Mutating a nanobody against a DUF2007 domain-containing protein

The target is a DUF2007 domain-containing protein from Methanosarcinales.

Target sequence: MKIKGNISIKSENIQDMAVMITRSLEPDNLKSITIEYGEESVTTFFESGKIGSLIATVDDYLMNARIAADMLKTVGKDNKENSEDDN

Starting nanobody, numbered sequentially along the chain: EVQLLESGGGEVQPGGSLRLSCAASGFTFRIRYMSWYRQAPGKQREWVSTINVLGRAEYAESVKGRFTISRDNAKNTLYLQMSSLRAEDTAVYYCARPGRVTVTNWSDSEPDVWGQGTLVTVKP

Modelled complex:
């Protein structure tokens, strides 16, 4: 079985998020992980022979992206408090 | 303009040491994987080492234990500390920035920017 997918993140804060994204990509049990750097985006390609390994890696990837996004909301607090819900 | 400028090459006796530097400009250095490659006379360019944004490094088997890659994000500078040099280490050494990184095999990464190279000669 060969399973392929990719996730692209486009953000004005991509530089700060890139460090968090890179941390989630330490190799574990995947056939291939490739990162392509754009000027305002980072695209990560995943390939696995096992769906369980892919799911675990994508979950970690998205968790780190969420943490990075949450940290940017907290940093914005230095200028003005923002407590609105997601949406 | 993205630029990579190597320095520190020269002649050294077998068993000696050299430290190469690569000054980077025109991009956000701290968020990129960075690599060293080398090309011996008459040979194809080969991967030597890559360092990620967190300071973790991988090395070609032929240099593991003798070379150390490091980075100084405050100075936008990549380093290669070479020790226990051998005649087979004679090559032009290139600083490189991967535009595409194969995280599961760093030697398969594809640089999009190269430096001009610095010559290292290990005299017999």

The complexes described here are computer models, and every binding outcome is predicted from them rather than measured.

The first candidate has tyrosine in place of Arg56, a residue in the nanobody's CDR2 that forms a salt bridge with Glu26 on a target helix. The mutation is predicted to impair binding, so the starting nanobody remains the parent sequence. The model cannot place the mutant reliably on the target. Tyrosine has no positive charge to offer the glutamate, which may account for the loss.

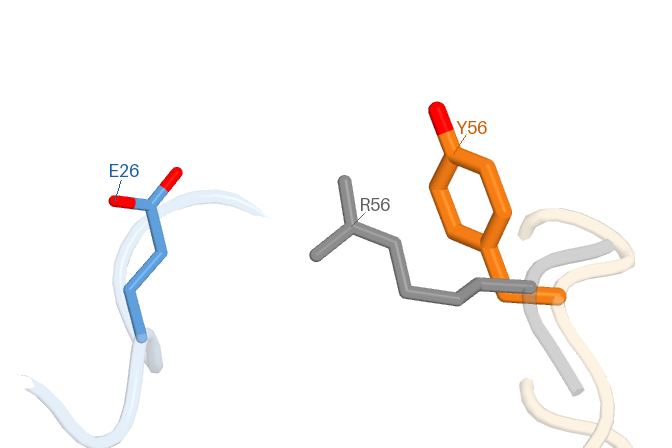
Tyrosine in place of Arg56 near target Glu26, with the old side chain in gray, the new one in orange and the target in blue. Dashes in these pictures mark polar contacts in a single prediction; the text follows the consensus of the predictions, so the two can differ.

Next come arginine in place of Asn52 and lysine in place of Arg56. Both original CDR2 residues engage target Glu26, the asparagine by a hydrogen bond and the arginine by its salt bridge. The pair is computed to be unfavorable, and no dependable binding geometry emerges. Adding positive charge near a glutamate appears insufficient, although neither mutation can be blamed individually.

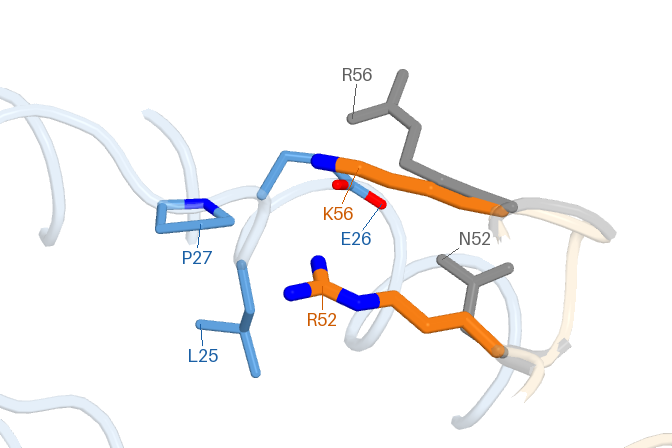
Arginine in place of Asn52 and lysine in place of Arg56, overlaid on the parent's pose beside target Leu25, Glu26 and Pro27.

In CDR1, phenylalanine goes in place of Thr28, which rests against the target's helical Gln15 and hydrogen bonds to it. This is predicted to be harmless but no real gain, and the parent sequence stays. The ring lies against Gln15 without the hydrogen bond, so its larger surface may roughly offset the lost polar contact.

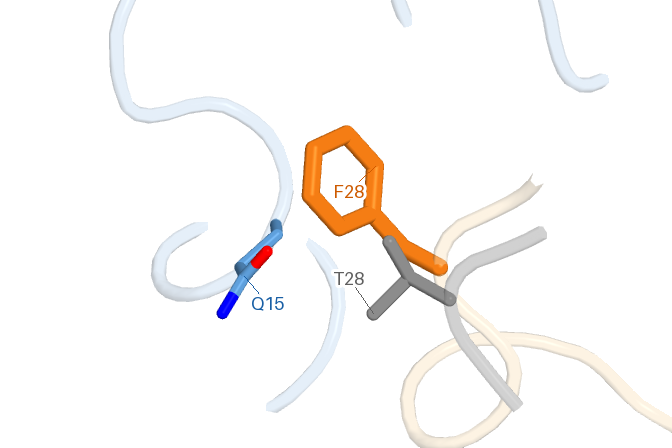
Phenylalanine in place of Thr28, beside target Gln15.

Another candidate has arginine in place of Val103 in CDR3. The valine nestles against target Pro27, Ile33 and Ile35, and its backbone hydrogen bonds to that of Ile33. The mutation is predicted to be harmful. With the complex now uncertain, no new contacts can be assigned, but a long, charged side chain probably fits poorly among these nonpolar residues.

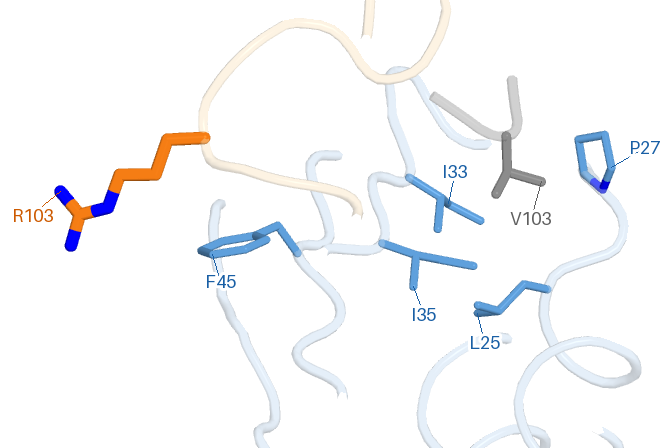
Arginine in place of Val103, overlaid on the parent's pose among target Leu25, Pro27, Ile33, Ile35 and Phe45.

Nearby, isoleucine goes in place of Val101, whose backbone pairs with Ile35 on a target strand. Binding is computed to be about unchanged, and the valine is kept. The backbone hydrogen bond survives, and nanobody Thr102 gains a hydrogen bond to target Thr34. Both valine and isoleucine are nonpolar, beta-branched and comfortable in strands, which likely makes them interchangeable here.

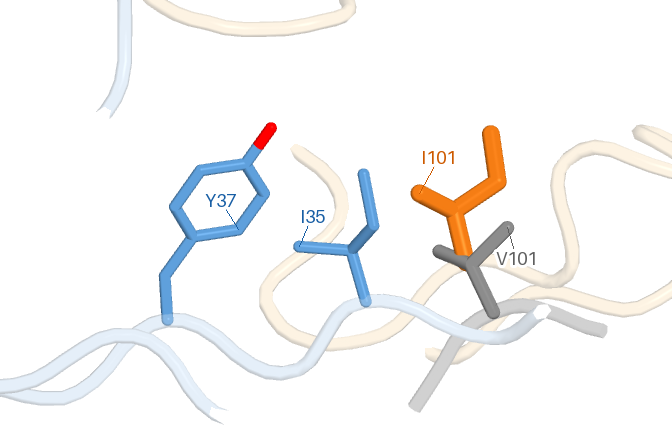
Isoleucine in place of Val101, with target Ile35 and Tyr37.

Threonine in place of Val101 alters the same backbone partner of target Ile35. This mutation is predicted to impair binding, and it leaves the nanobody's placement in doubt. Threonine has nearly the shape of valine but carries a hydroxyl instead of a methyl group. Taken with the isoleucine result, this suggests that the position needs nonpolar character and that branching is not enough.

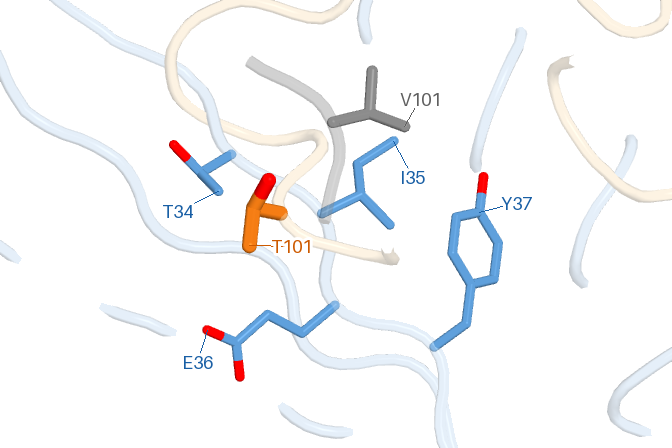
Threonine in place of Val101, overlaid on the parent's pose along target Thr34 through Tyr37.

Back in CDR2, leucine goes in place of Val53, which leans on Thr22 in the target helix. The mutation is predicted to improve binding, and this candidate becomes the parent sequence. Leu53 reaches target Ala18 and Tyr37 as well as Thr22, so the longer side chain plausibly fills space between helix and strand.

Other contacts shift too and may contribute. Nanobody Thr28 now hydrogen bonds to target Glu39, and nanobody Arg30 trades its salt bridge with Asp16 for a hydrogen bond to Gln15. The hydrogen bonds from nanobody Asn52 to Glu26 and from nanobody Gly99 to the Tyr37 backbone disappear.

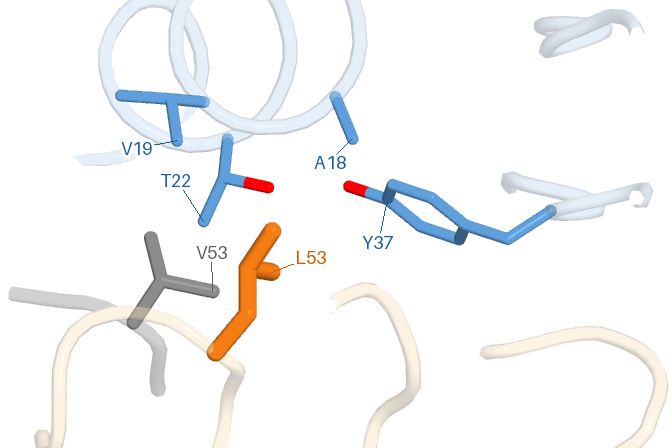
Leucine in place of Val53, with target Ala18, Val19, Thr22 and Tyr37.

On this parent sequence, methionine goes in place of Ile31, a CDR1 residue lying against target Gln15 and Ala18. The change is computed to be unfavorable. Methionine touches Ile14 and Ala18 instead, while nanobody Arg56 forms a salt bridge with target Glu26. These contacts do not clearly explain the decline, though a flexible chain may sit less firmly on the helix than a branched one.

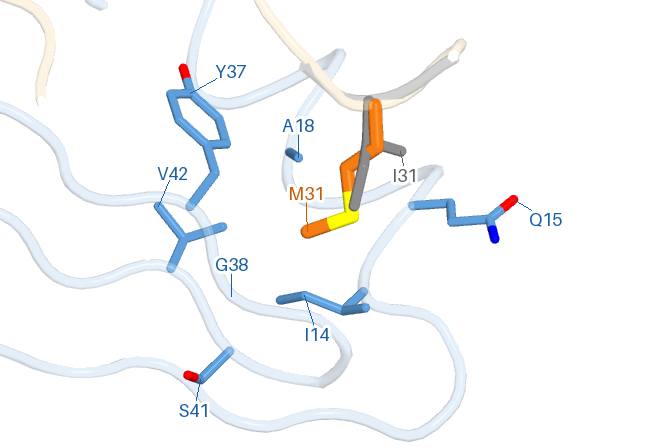
Methionine in place of Ile31, with target residues including Ile14, Gln15, Ala18 and Tyr37.

The next candidate carries threonine in place of Arg100, which in the parent sequence reaches from CDR3 to target Phe45. It is predicted to be harmful. Threonine only grazes target Thr34, Ile35 and Glu36. In CDR1, Thr28 switches from target Glu39 to Gln15, and Arg32 loses its hydrogen bond to the backbone of target Tyr37. Threonine is probably too short to lie across the strands as arginine does.

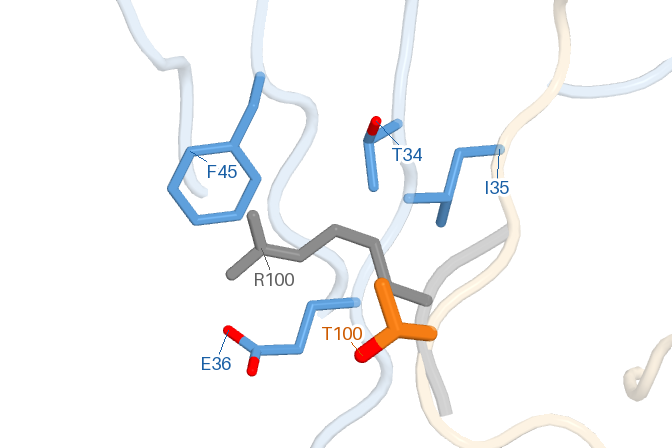
Threonine in place of Arg100, with target Thr34, Ile35, Glu36 and Phe45.

Two CDR1 mutations follow together, asparagine in place of Arg32 and glycine in place of Tyr33. Both original residues press against target Tyr37, and the arginine also hydrogen bonds to its backbone. The combination is predicted to impair binding severely, and it yields no trustworthy complex. Stripping large side chains from around Tyr37 is a likely cause, but their separate contributions are unresolved here.

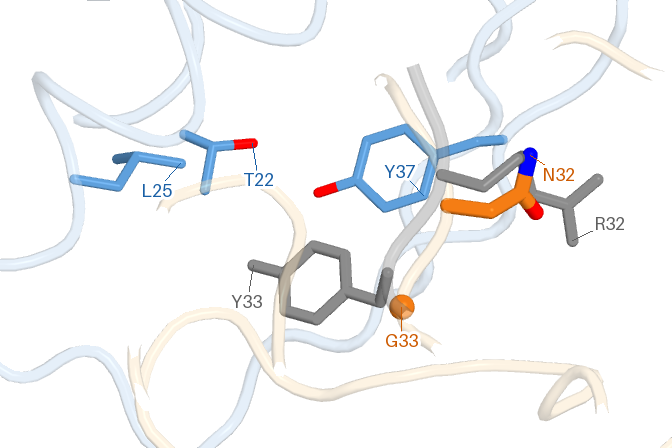
Asparagine in place of Arg32 and glycine in place of Tyr33, with target Thr22, Leu25 and Tyr37.

Another pairing puts valine in place of Ile31, which touches target Gln15 and Ala18, and tyrosine in place of Arg32, the partner of target Tyr37. This candidate is computed to be unfavorable. Valine keeps the helix contacts, while the new tyrosine lies against target Tyr37 and Gly38 and hydrogen bonds to Glu39. The cost could come from the lost bond to the Tyr37 backbone, the smaller side chain at position 31, or both.

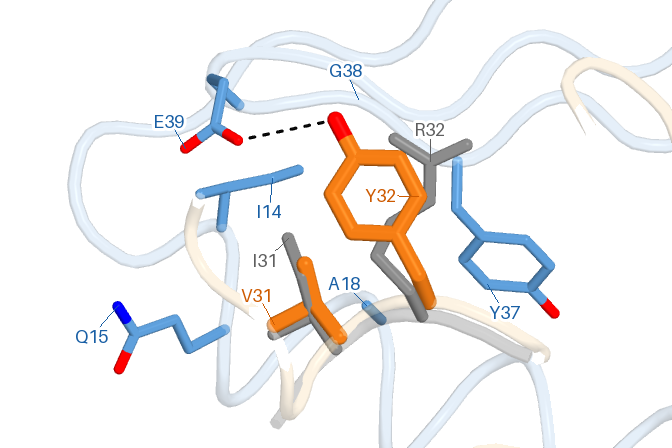
Valine in place of Ile31 and tyrosine in place of Arg32, with target Gln15, Ala18, Tyr37, Gly38 and Glu39.

Aspartate in place of Thr102 changes a CDR3 residue that only brushes target Ile33 and Thr34. The mutation is predicted to be harmful. Aspartate makes equally faint contact. Elsewhere, nanobody Leu54 and Val103 lose touch with target Val19 and Leu25, respectively, while nanobody Thr28 meets Gln15 and Asn52 regains its bond to Glu26. The local contacts offer no explanation, although aspartate's poor fit to strand conformations might matter.

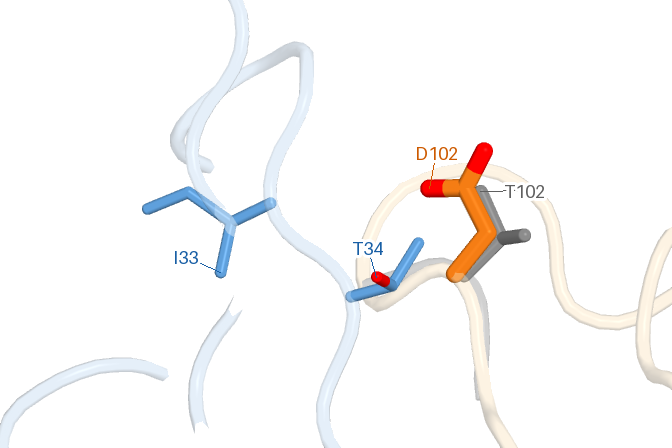
Aspartate in place of Thr102, beside target Ile33 and Thr34.

In CDR1, serine goes in place of Arg30, which lies along target Gln15 and hydrogen bonds to it. This mutation is predicted to be helpful, and Ser30 joins Leu53 in the parent sequence. Serine keeps the hydrogen bond and adds no contact that would explain the gain. A short side chain may simply make that bond at less cost, since it has less freedom of movement to give up.

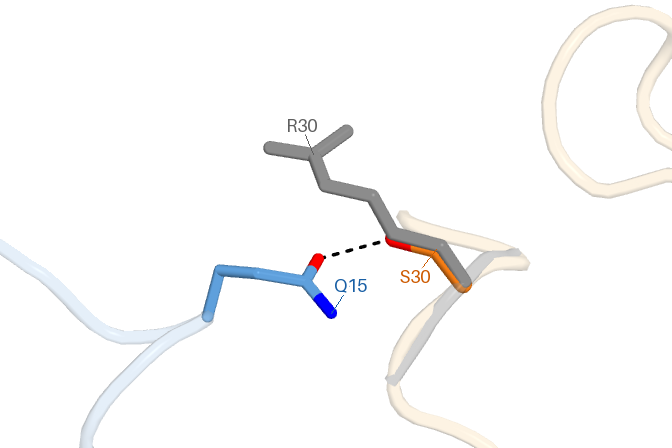
Serine in place of Arg30, beside target Gln15.

Tyrosine is then tried in place of Arg100, which now rests on target Thr34 and Phe45. The result is computed to be unfavorable. The ring stays with Thr34 but loses Phe45, a contact that threonine also lost. Arginine's flexible reach seems to matter more than bulk, and its charge may suit the nearby target Glu36.

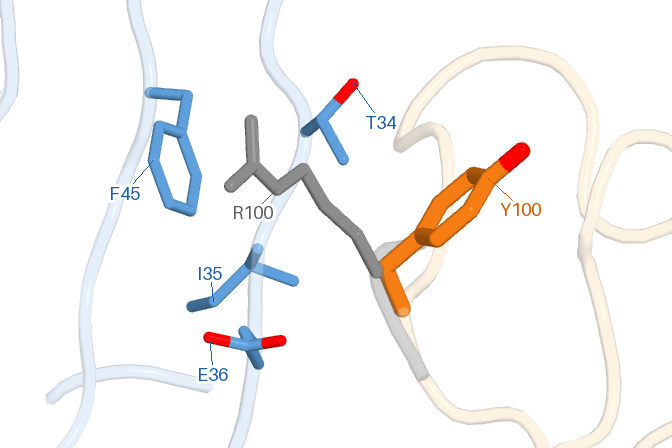
Tyrosine in place of Arg100, with target Thr34, Ile35, Glu36 and Phe45.

The next candidate combines leucine in place of Tyr33 with tyrosine in place of Leu54. In the parent sequence, Tyr33 meets target Tyr37, and Leu54 in CDR2 covers Val19, Thr22 and Arg23 on the target helix. Together the mutations are predicted to be very harmful. Leu33 still touches Tyr37. Tyr54 keeps Thr22 and Arg23, loses Val19 and hydrogen bonds to Glu26, while nanobody Val103 picks up target Ile35. So much contact remains that the large drop is hard to explain, and either position could be responsible.

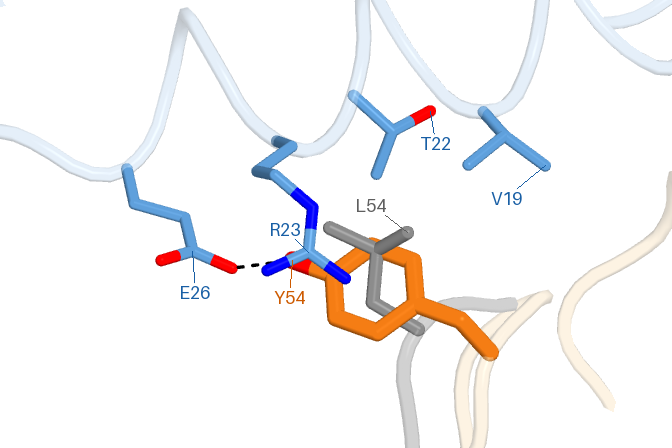
Tyrosine in place of Leu54, with target Val19, Thr22, Arg23 and Glu26.

Phenylalanine in place of Leu54, with no accompanying mutation, changes the same partner of target Val19, Thr22 and Arg23. It is computed to be strongly unfavorable. The ring retains those neighbors and nanobody Val103 gains target Ile35, but nanobody Ile31 and Leu53 part from target Ile14 and Tyr37, respectively. A bulky aromatic group here may disturb how the surrounding loops sit, which could also apply to tyrosine at this position.

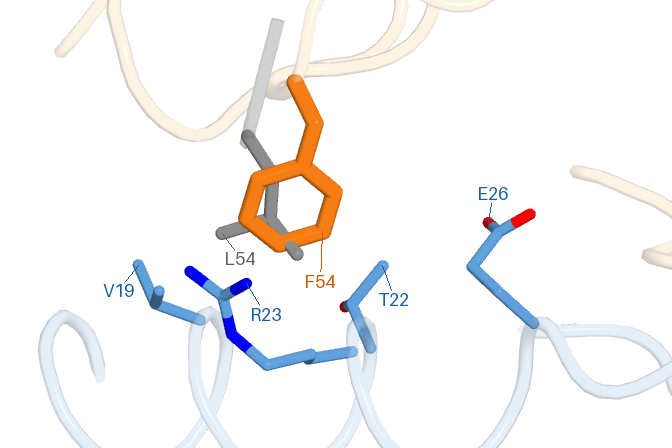
Phenylalanine in place of Leu54, with target Val19, Thr22, Arg23 and Glu26.

In CDR3, tyrosine goes in place of Thr102 and glycine in place of Thr104. The former threonine skims target Ile33 and Thr34, and the latter has only glancing contact with Leu30 and Lys31 in a target loop. The pair is predicted to improve binding, and both mutations enter the parent sequence. Tyr102 settles against Thr34, Gly104 forms a backbone hydrogen bond with Lys31, and nanobody Arg100 gains a hydrogen bond to Thr34. The ring may add useful surface while glycine lets the backbone pairing extend, but neither can be credited alone.

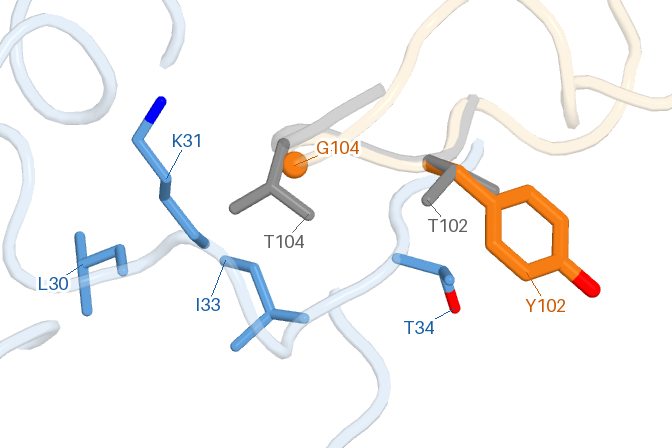
Tyrosine in place of Thr102 and glycine in place of Thr104, with target Leu30, Lys31, Ile33 and Thr34.

Alanine in place of Tyr33 shortens the CDR1 side chain that sits against target Tyr37. This is predicted to impair binding greatly, and the tyrosine stays. Alanine makes no lasting contact with the target, and the new hydrogen bonds from nanobody Arg100 and Gly104 vanish. Nanobody Asn52 and Arg56 reconnect with target Glu26 without making up the loss. The tyrosine ring probably helps position the nanobody beyond its own contact.

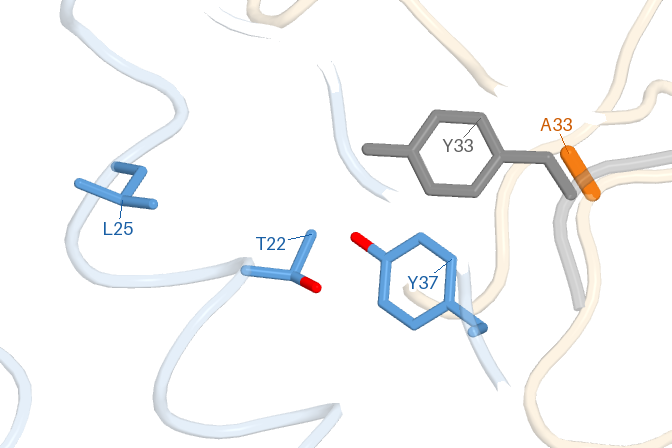
Alanine in place of Tyr33, with target Thr22, Leu25 and Tyr37.

The best candidate overall has serine in place of Arg30, leucine in place of Val53, tyrosine in place of Thr102 and glycine in place of Thr104. It is predicted to bind far better than the starting nanobody, and its interface is modeled with confidence.

Final sequence: EVQLLESGGGEVQPGGSLRLSCAASGFTFSIRYMSWYRQAPGKQREWVSTINLLGRAEYAESVKGRFTISRDNAKNTLYLQMSSLRAEDTAVYYCARPGRVYVGNWSDSEPDVWGQGTLVTVKP

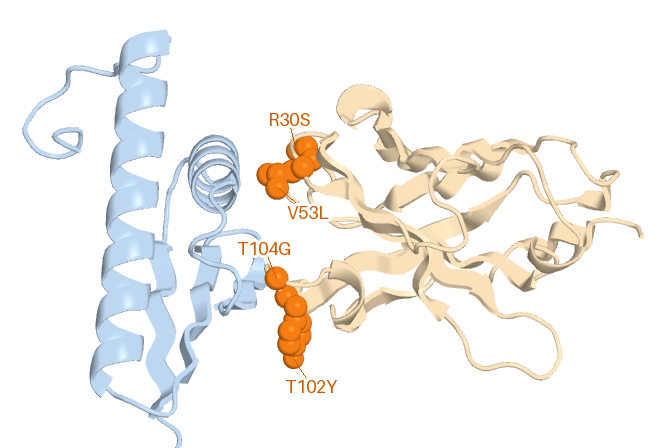
The whole final complex, with the target in pale blue, the nanobody in pale orange and the side chains that differ from the start as orange spheres.

The predictions favor a binder that covers the target helix with aliphatic side chains while pairing with the neighboring strand. On the helix, nanobody Ile31, Leu53 and Leu54 together cover target Ile14, Gln15, Ala18, Val19, Thr22 and Arg23, with Leu53 also reaching Tyr37. Nanobody Arg32 and Tyr33 meet that same tyrosine, and the evidence for keeping a large side chain is clearest at position 33. Small polar residues serve at positions 28 and 30, hydrogen bonding to target Glu39 and Gln15.

Along the strand, the favored CDR3 pairs the backbones of Val101, Val103 and Gly104 with target Ile35, Ile33 and, in the adjoining loop, Lys31. It has nonpolar, branched side chains at 101 and 103, tyrosine at 102 together with glycine at 104, and arginine at 100 to reach target Thr34 and Phe45 and form a salt bridge with Glu36.

The predictions argue against an aromatic ring at nanobody position 54, a tiny residue at 33, methionine at 31, threonine at 101, aspartate at 102 and arginine at 103. They give no support to replacing Arg56 or Arg100. Added polar contacts with target Glu26 repeatedly appear in candidates computed to be unfavorable, so they seem a poor exchange for close nonpolar fit and backbone pairing.